Designing a small helical binder against the transcriptional regulator MraZ

The target is the transcriptional regulator MraZ, shown here as a sequence that may be one domain of the protein.

Target sequence: MFLSTFEKQLDSKRRIVVPQEFRAAVSGPFDGIFCFPSIEADCLEAGGKALFDRYQAVIEEMPFGDPTRTALETSILGGMAKLTFDTAGRITLPDHLCDMFGLTDSVAVVGMGERFQIWSREAFQAHRAQQRDLAREGLAALRAQQRAAKFAGGAA

Starting binder sequence: SRLRRRFFERVLDEMRRRGGGYERNIRLARSLQARPETTVLSGMVILHSPFLQEGDKAMMRAVLRAWKEYKREAAAAQ

Modelled complex:
Amino acid sequence: MFLSTFEKQLDSKRRIVVPQEFRAAVSGPFDGIFCFPSIEADCLEAGGKALFDRYQAVIEEMPFGDPTRTALETSILGGMAKLTFDTAGRITLPDHLCDMFGLTDSVAVVGMGERFQIWSREAFQAHRAQQRDLAREGLAALRAQQRAAKFAGGAA
Amino acid sequence: SRLRRRFFERVLDEMRRRGGGYERNIRLARSLQARPETTVLSGMVILHSPFLQEGDKAMMRAVLRAWKEYKREAAAAQ
């Protein structure tokens, strides 16, 4: 289980220390992580063998020959990097992934339950502000819906 | 949107400018552009991957340049 948010430094060799809690939560065939660019957010997706298996299973449920299936196979499975931990618990991020998402000095390593994400500090701050606004709006809409449902269904 | 169209056209123009050999990549770009559910982010990742796998560093840079320009333009439109 990957929980909490950690701020880490990306060094001049494009290495970051993966939080010990995240290293302990990863399981798989090697001492490291699977990592690939997100297609849903301005960040990297990362995790263990279970993350790889989950995406493979989703793709396999798509119709064979579907161009979208092929695109996801190419982008996610074909673009997935296996990044090993060094003795200090660091991974080295490929240059193209750092360039893709502006990963430089400071990064956020964000637990997402069954996976984690790596964001530039700036992109994560903007994302968090947007997600808080959406969550506030969603709770207000849900509470209004719940009030309307209780009012409409109260005689039952 | 105009910015989404501009992103795809930048990548397509670069492939055309570089001559032949990109016919499959051009078809992929057009297919992604034609699908309204394809975001610029997802399109960027999908278009970048085959260039990475083949070691086409010039097209890798071109896709990333178009992506960075899209983000700049999207931020300025706020």

Every structure and every outcome below is computed, not measured: changes in binding are read from the score a structure prediction model gives each variant's interface.

The first candidate carries S49A, in the binder's third helix. In the starting design, the Ser49 side chain hydrogen-bonds to the backbone of the target's Thr74 and also rests against that residue. The candidate is predicted to bind better than the starting design, and it becomes the parent. Ala49 gives up the hydrogen bond but still packs against Thr74. Perhaps a small apolar side chain suits this close contact better than a hydroxyl does.

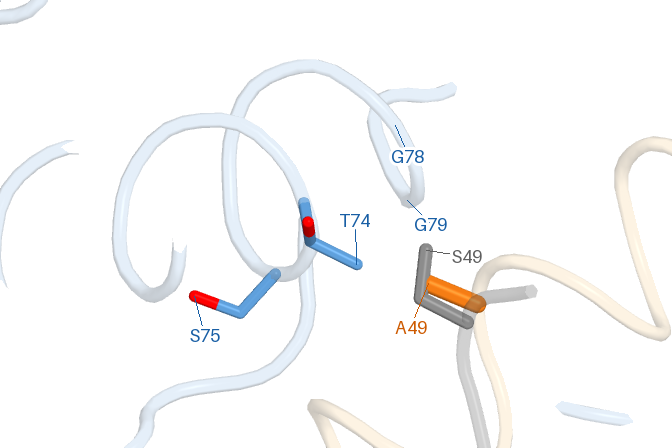
S49A beside the target's Thr74, Ser75, Gly78 and Gly79, with the old side chain in gray, the new one in orange and target residues in blue. Throughout, dashed lines are the polar contacts of just the one model drawn; the text follows the consensus of the predictions, so the two can differ.

K71L changes the binder's fourth helix. In the parent, Lys71 forms a salt bridge with the target's Asp42, a loop residue. With leucine there, the modelled interaction becomes far weaker, and the parent stays as it was. Leu71 has no lasting contact with the target, and Ser42 of the binder also loses its packing on the target's Ile39. Gln53 gains a contact with Gly78, which evidently does not compensate. A likely reason is that leucine has no charge to offer Asp42.

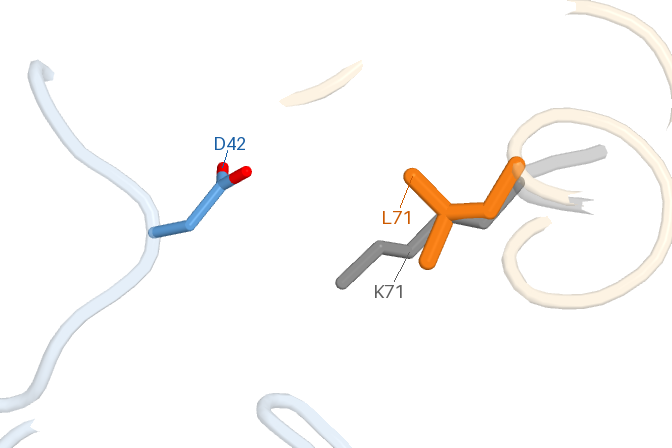
K71L, with the target's Asp42.

S42L returns to the third helix, where the parent's Ser42 packs against Ile39 in a target loop. This candidate ranks far worse and is set aside. The binder is modelled in a different pose, and Leu42 makes no steady contact with the target. The larger side chain may not fit where serine did, though a shifted pose makes any single cause hard to isolate.

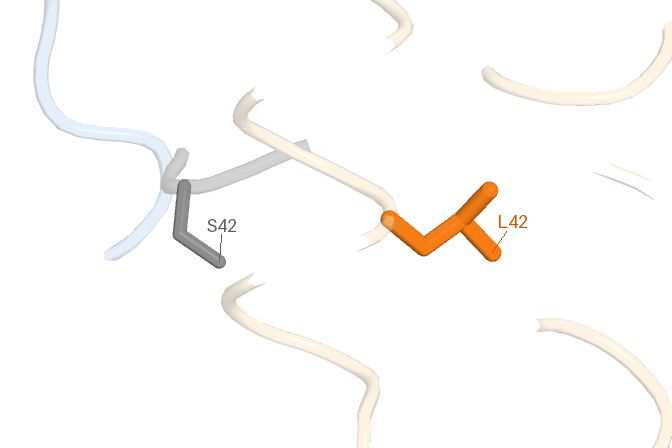
S42L, with the old binder laid onto the new pose and no target residue close enough to be drawn.

L41F sits one position earlier in the same helix. The parent's Leu41 packs against the target's Ile39, Glu40, Ala41 and Phe101, bridging a loop and a helix. Replacing it with phenylalanine is predicted to weaken binding greatly, so leucine is kept. The model no longer places the binder with confidence, which leaves no new contacts to interpret. Both side chains are hydrophobic, so the bulk of the aromatic ring is the likelier problem.

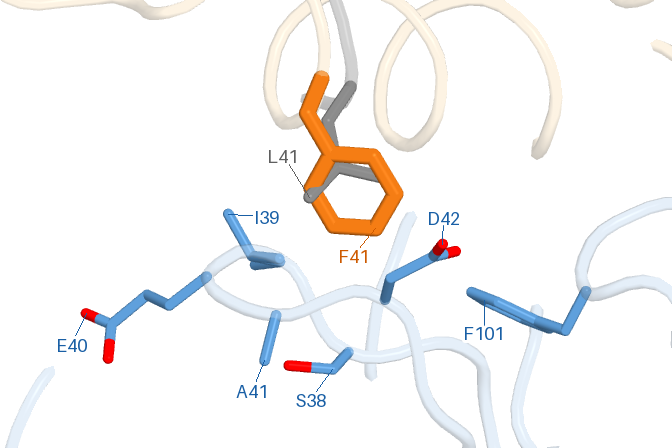
L41F, with the target's Ser38, Ile39, Glu40, Ala41, Asp42 and Phe101.

K71P tests the fourth-helix lysine again, the one paired with the target's Asp42. The result is another large predicted loss, and the parent does not change. Pro71 has no steady contact with the target. The neighbouring Arg72 of the binder picks up a salt bridge with Asp42, and Ile46 reaches the target's Leu72, yet the candidate still falls far behind. As with leucine, the charge at position 71 is gone; proline is also a poor fit within a helix, which may add to the damage.

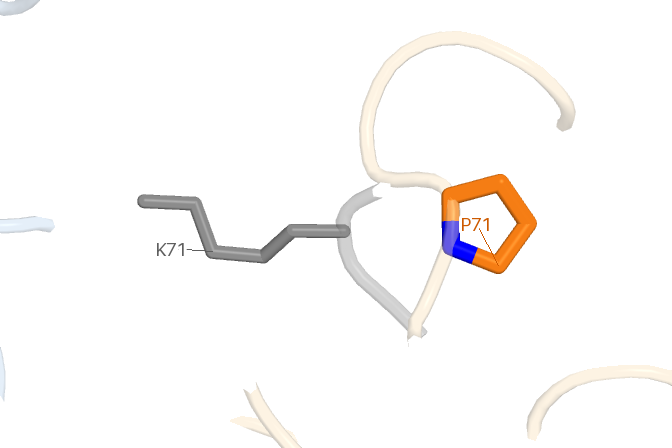
K71P, with the old binder laid onto the new pose and no target residue close enough to be drawn.

H48A trims a side chain in the middle of the third helix. His48 in the parent lies against two residues of a target helix, His96 and Met100. Without it, the candidate ranks far worse and is not carried forward. Ala48 only grazes Met100 and no longer meets His96. The simplest inference is that alanine is too short to fill the space between the two proteins here.

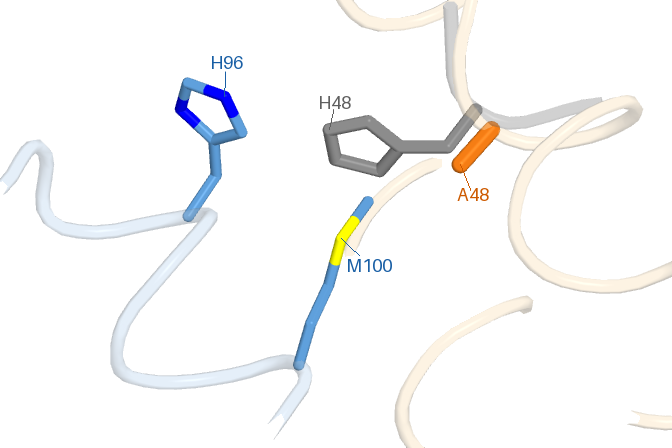
H48A, with the target's His96 and Met100.

L64Y places an aromatic residue in the fourth helix, where the parent's Leu64 packs against Met100 of the target. The modelled interaction gets much weaker, and leucine remains. This happens even though Tyr64 touches more of the target, meeting His96, Asp99 and Met100. Meanwhile, the binder's His48 loses its contact with His96. Tyrosine's extra size may crowd its neighbours, a reminder that a longer list of contacts need not mean a better interface.

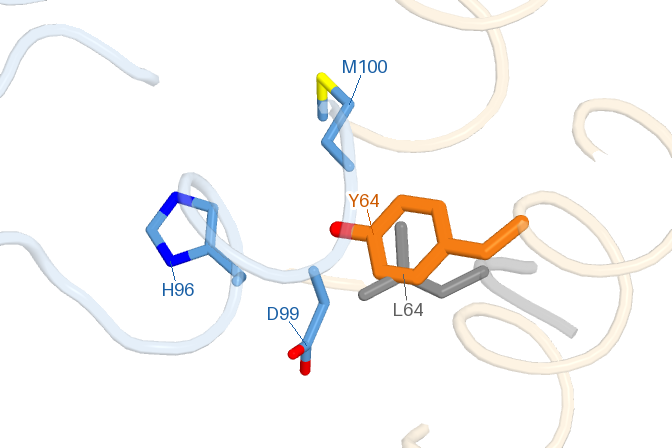
L64Y, with the target's His96, Asp99 and Met100.

H48M revisits the histidine that packs on the target's His96 and Met100, this time with a long, flexible side chain. The candidate ranks worse than the parent, though not by the wide margin seen with alanine, and it is dropped. Met48 keeps the contact with Met100 but not the one with His96, while Leu64 gains contact with Asp99. Methionine seems to restore some of the missing bulk without replacing what the aromatic histidine provides.

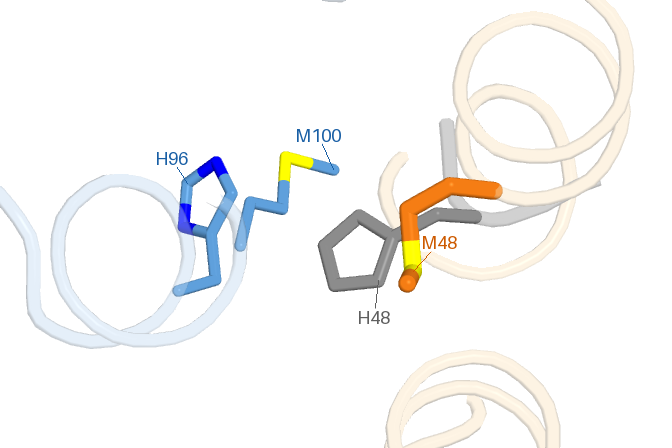
H48M, with the target's His96 and Met100.

V45A shortens another third-helix residue. The parent's Val45 packs against Pro37, in a target strand, and Ile39, in the loop that follows. The predicted loss is large, and valine stays. Ala45 makes only faint contact with Ser38, Ile39 and Ser75. Elsewhere, Lys68 gains a salt bridge with Asp99, but His48 loses its packing on His96. Alanine probably leaves too little hydrophobic surface against the target.

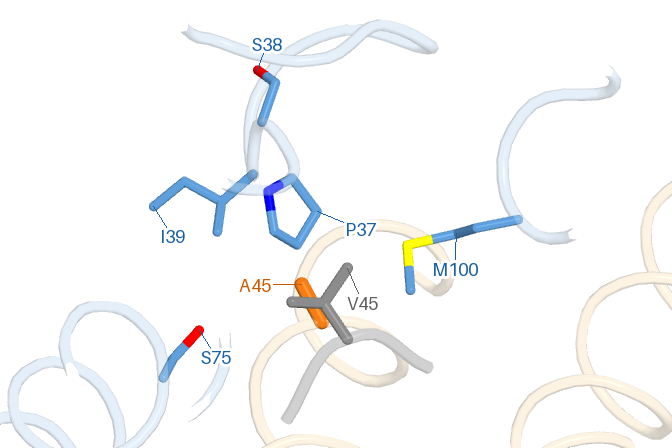
V45A, with the target's Pro37, Ser38, Ile39, Ser75 and Met100.

V45L goes the other way at the same position, enlarging the side chain that meets Pro37 and Ile39. Again the candidate ranks far worse, and the parent is retained. Leu45 keeps both contacts and adds Met100, but Leu41 loses its hold on Phe101 and Ser42 its packing on Ile39. Since both a smaller and a larger residue fail, the site appears closely matched to valine's size.

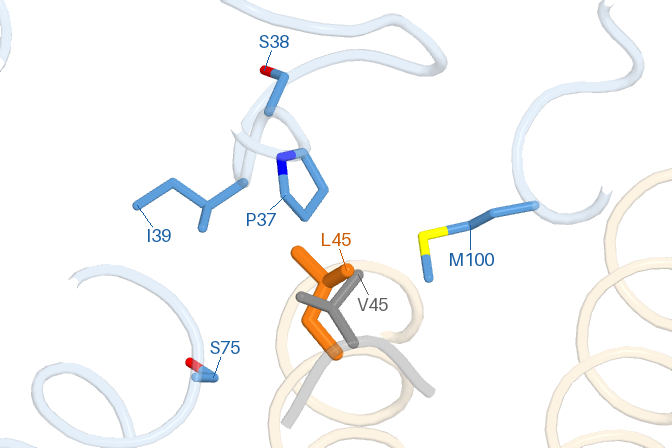
V45L, with the target's Pro37, Ser38, Ile39, Ser75 and Met100.

M44N exchanges a hydrophobic side chain for a polar one. Met44, also in the third helix, packs against the target's Met100 in the parent. With asparagine, predicted binding drops sharply, and the substitution is rejected. No trustworthy placement of the binder emerges, so there are no new contacts to read. Asparagine's polarity is a reasonable suspect, because it makes a poor partner for a hydrophobic methionine.

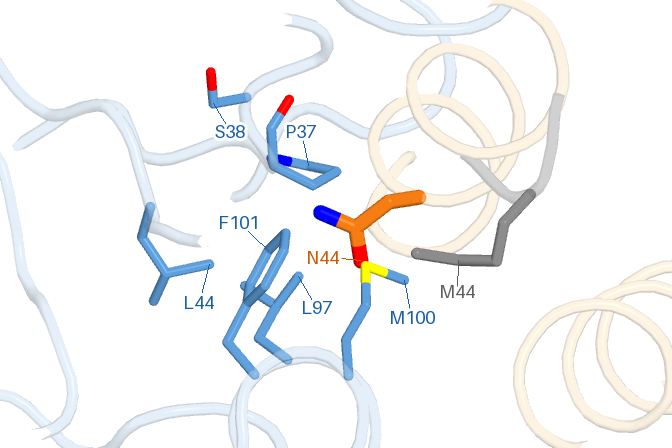
M44N, with the variant laid onto the earlier design's pose beside the target's Pro37, Ser38, Leu44, Leu97, Met100 and Phe101.

L52W enlarges a residue toward the end of the third helix, where the parent's Leu52 packs against His96 of the target. This candidate is predicted to strengthen binding, so S49A+L52W is now the parent. Trp52 packs on both His96 and Gly79 and forms a hydrogen bond with His96. Gln53 now hydrogen-bonds through its side chain to the backbone of Gly78, and Lys68 forms a salt bridge with Asp99. The broad aromatic side chain plausibly covers more of the target than leucine could.

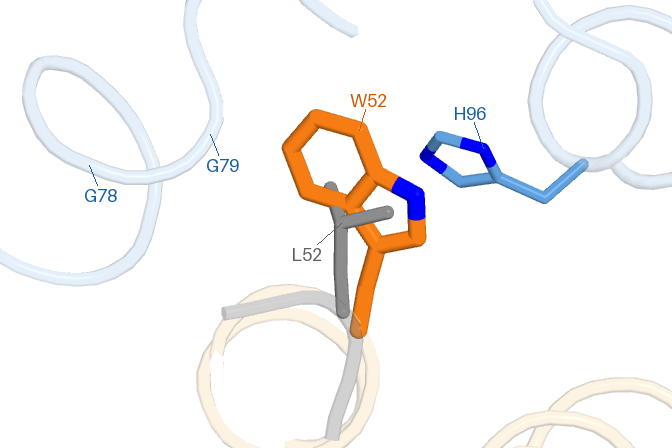
L52W, with the target's Gly78, Gly79 and His96.

S31L lies in the binder's second helix, at the edge of the interface, where Ser31 comes only marginally close to the target's Pro67. The candidate ranks worse, and serine is kept. Leu31 does pack against Pro67, as its larger hydrophobic side chain would suggest, but the salt bridge between Lys68 and Asp99 disappears. Why a change at this edge should affect that distant pair is not clear from the contacts.

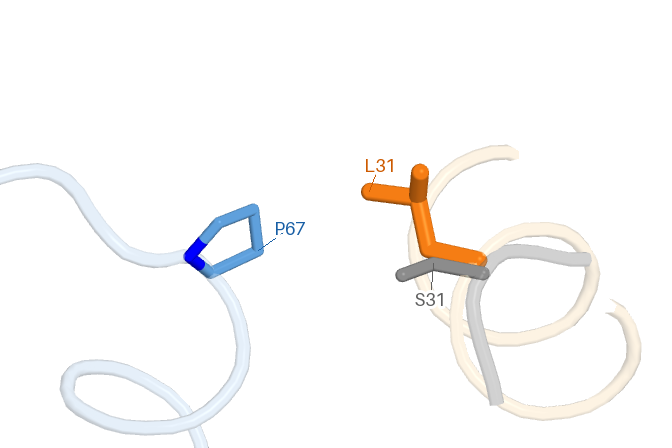
S31L, with the target's Pro67.

R35D reverses a charge in the loop before the third helix. In the parent, Arg35 hydrogen-bonds to Thr68 of the target. The substitution brings a large predicted loss, and arginine stays in place. The model finds no pose it can support with confidence, so the new side chain's surroundings cannot be described. Aspartate is shorter than arginine and oppositely charged, and either difference could matter.

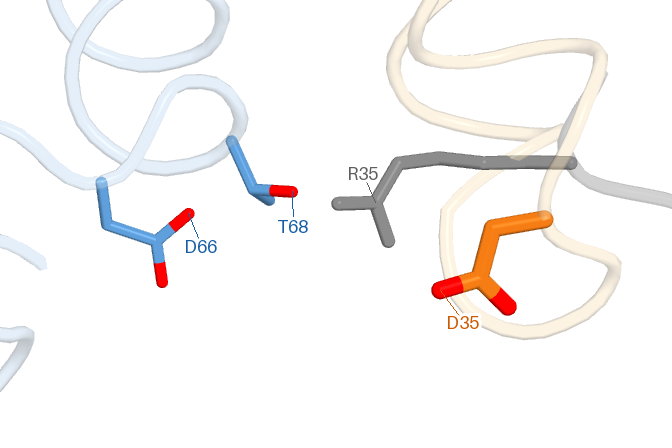
R35D, with the variant laid onto the earlier design's pose beside the target's Asp66 and Thr68.

R35F puts a hydrophobic ring at that loop position, in place of the arginine that hydrogen-bonds to Thr68. It too ranks far worse than the parent and goes no further. Once more the predicted placement is too uncertain to yield contacts. Phenylalanine has bulk, but its side chain cannot form the hydrogen bond that arginine makes, which may be why size alone does not rescue the site.

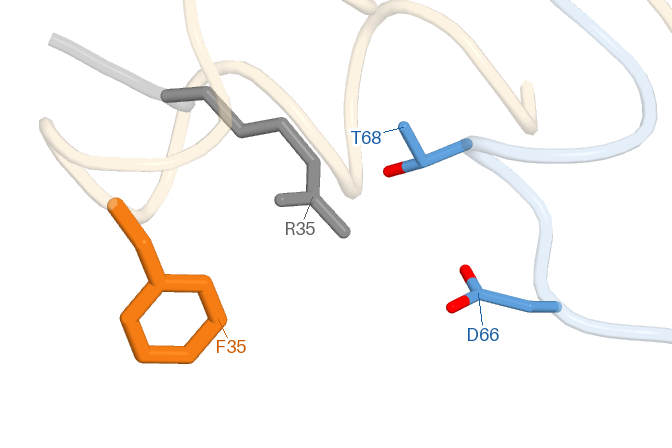
R35F, with the variant laid onto the earlier design's pose beside the target's Asp66 and Thr68.

R35S offers a small polar replacement for the same arginine and its hydrogen bond to Thr68. Here as well the modelled interaction is far weaker, leaving the parent unchanged. Ser35 makes no steady contact with the target, and Trp67 of the binder loses its packing on Asp42. Serine can hydrogen-bond in principle, but it is probably too short to reach as arginine does.

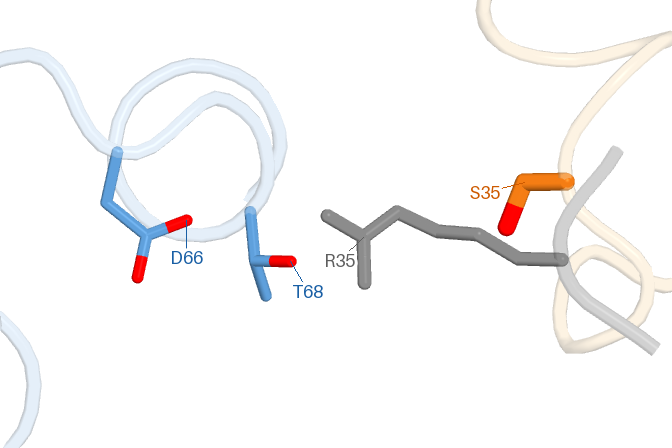
R35S, with the target's Asp66 and Thr68.

K68F removes a charge from the fourth helix. The parent's Lys68 both packs against the target's Asp99 and forms a salt bridge with it. The candidate is predicted to bind less well, and lysine is retained. Phe68 still rests on Asp99 and adds Met100, so contact itself is not what is missing. The likelier cost is the lost charge pairing with an acidic residue.

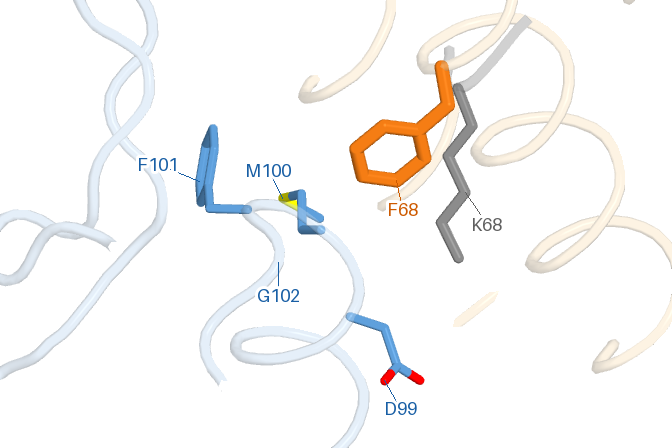
K68F, with the target's Asp99, Met100, Phe101 and Gly102.

I46L is a subtle swap in the third helix between two hydrophobic residues of equal size but different shape. Ile46 packs against Ala71 and Ser75 on a target helix. The candidate ranks worse, and isoleucine remains. Leu46 keeps Ala71 but trades Ser75 for Leu72. Gln53 gains packing on Thr74 but loses its hydrogen bond to the backbone of Gly78; Leu41 loses Phe101, and Trp67 loses Asp42. The difference in branching may be enough to disturb this close packing.

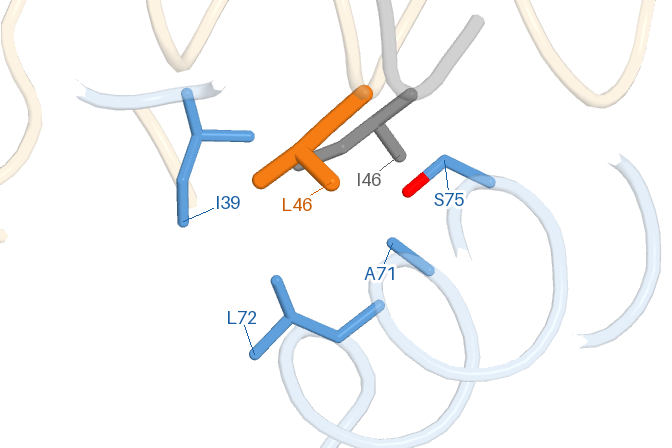
I46L, with the target's Ile39, Ala71, Leu72 and Ser75.

L64I makes a similarly fine change in the fourth helix, where the parent's Leu64 now packs against Asp99 and Met100. The result is a predicted gain, and the substitution joins the parent. Ile64 keeps both contacts and adds His96. Because the two side chains are equally large and equally hydrophobic, the benefit probably comes from shape.

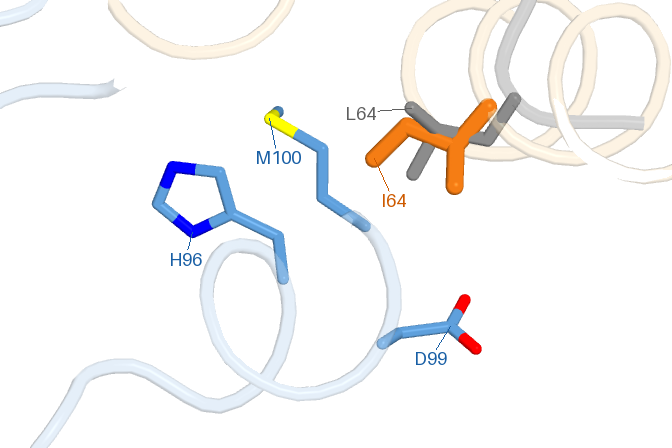
L64I, with the target's His96, Asp99 and Met100.

The best design overall is therefore S49A+L52W+L64I. It ranks far better than the starting design, and its interface is predicted with confidence.

Final binder sequence: SRLRRRFFERVLDEMRRRGGGYERNIRLARSLQARPETTVLSGMVILHAPFWQEGDKAMMRAVIRAWKEYKREAAAAQ

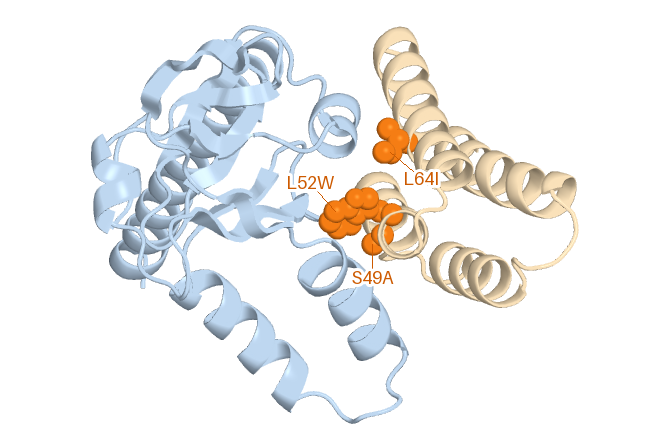
The whole final complex, with the target in pale blue, the binder in pale orange and the side chains that differ from the start shown as orange spheres.

Taken together, the predictions favor a binder that lays its third helix across this surface and supports it with the fourth. The third helix needs hydrophobic side chains of well-matched size: leucine at 41 against Ile39, Glu40, Ala41 and Phe101; methionine at 44 against Met100; valine at 45 against Pro37 and Ile39; and isoleucine at 46 against Ala71 and Ser75. Position 42 favors serine over leucine, and position 49, beside Thr74, favors alanine over serine. Near the target's His96, a broad tryptophan at 52 does better than leucine, and histidine at 48 does better than methionine or, especially, alanine.

The charged positions are just as specific. Lysines at 68 and 71 suit the acidic Asp99 and Asp42, and neither uncharged replacement at 71 is tolerated. Arginine at 35, which reaches Thr68, outranks aspartate, phenylalanine and serine alike. At position 64, isoleucine is favored over leucine, and tyrosine is disfavored despite its additional contacts.

What to avoid follows from this: removing a charge that faces an acidic residue, putting a polar side chain against Met100 at position 44, and assuming that a bigger residue will help wherever it can touch the target. Several unsuccessful substitutions also disturbed contacts elsewhere or left no reliable pose, so their causes remain tentative, and only experiment could show whether any of these designs binds.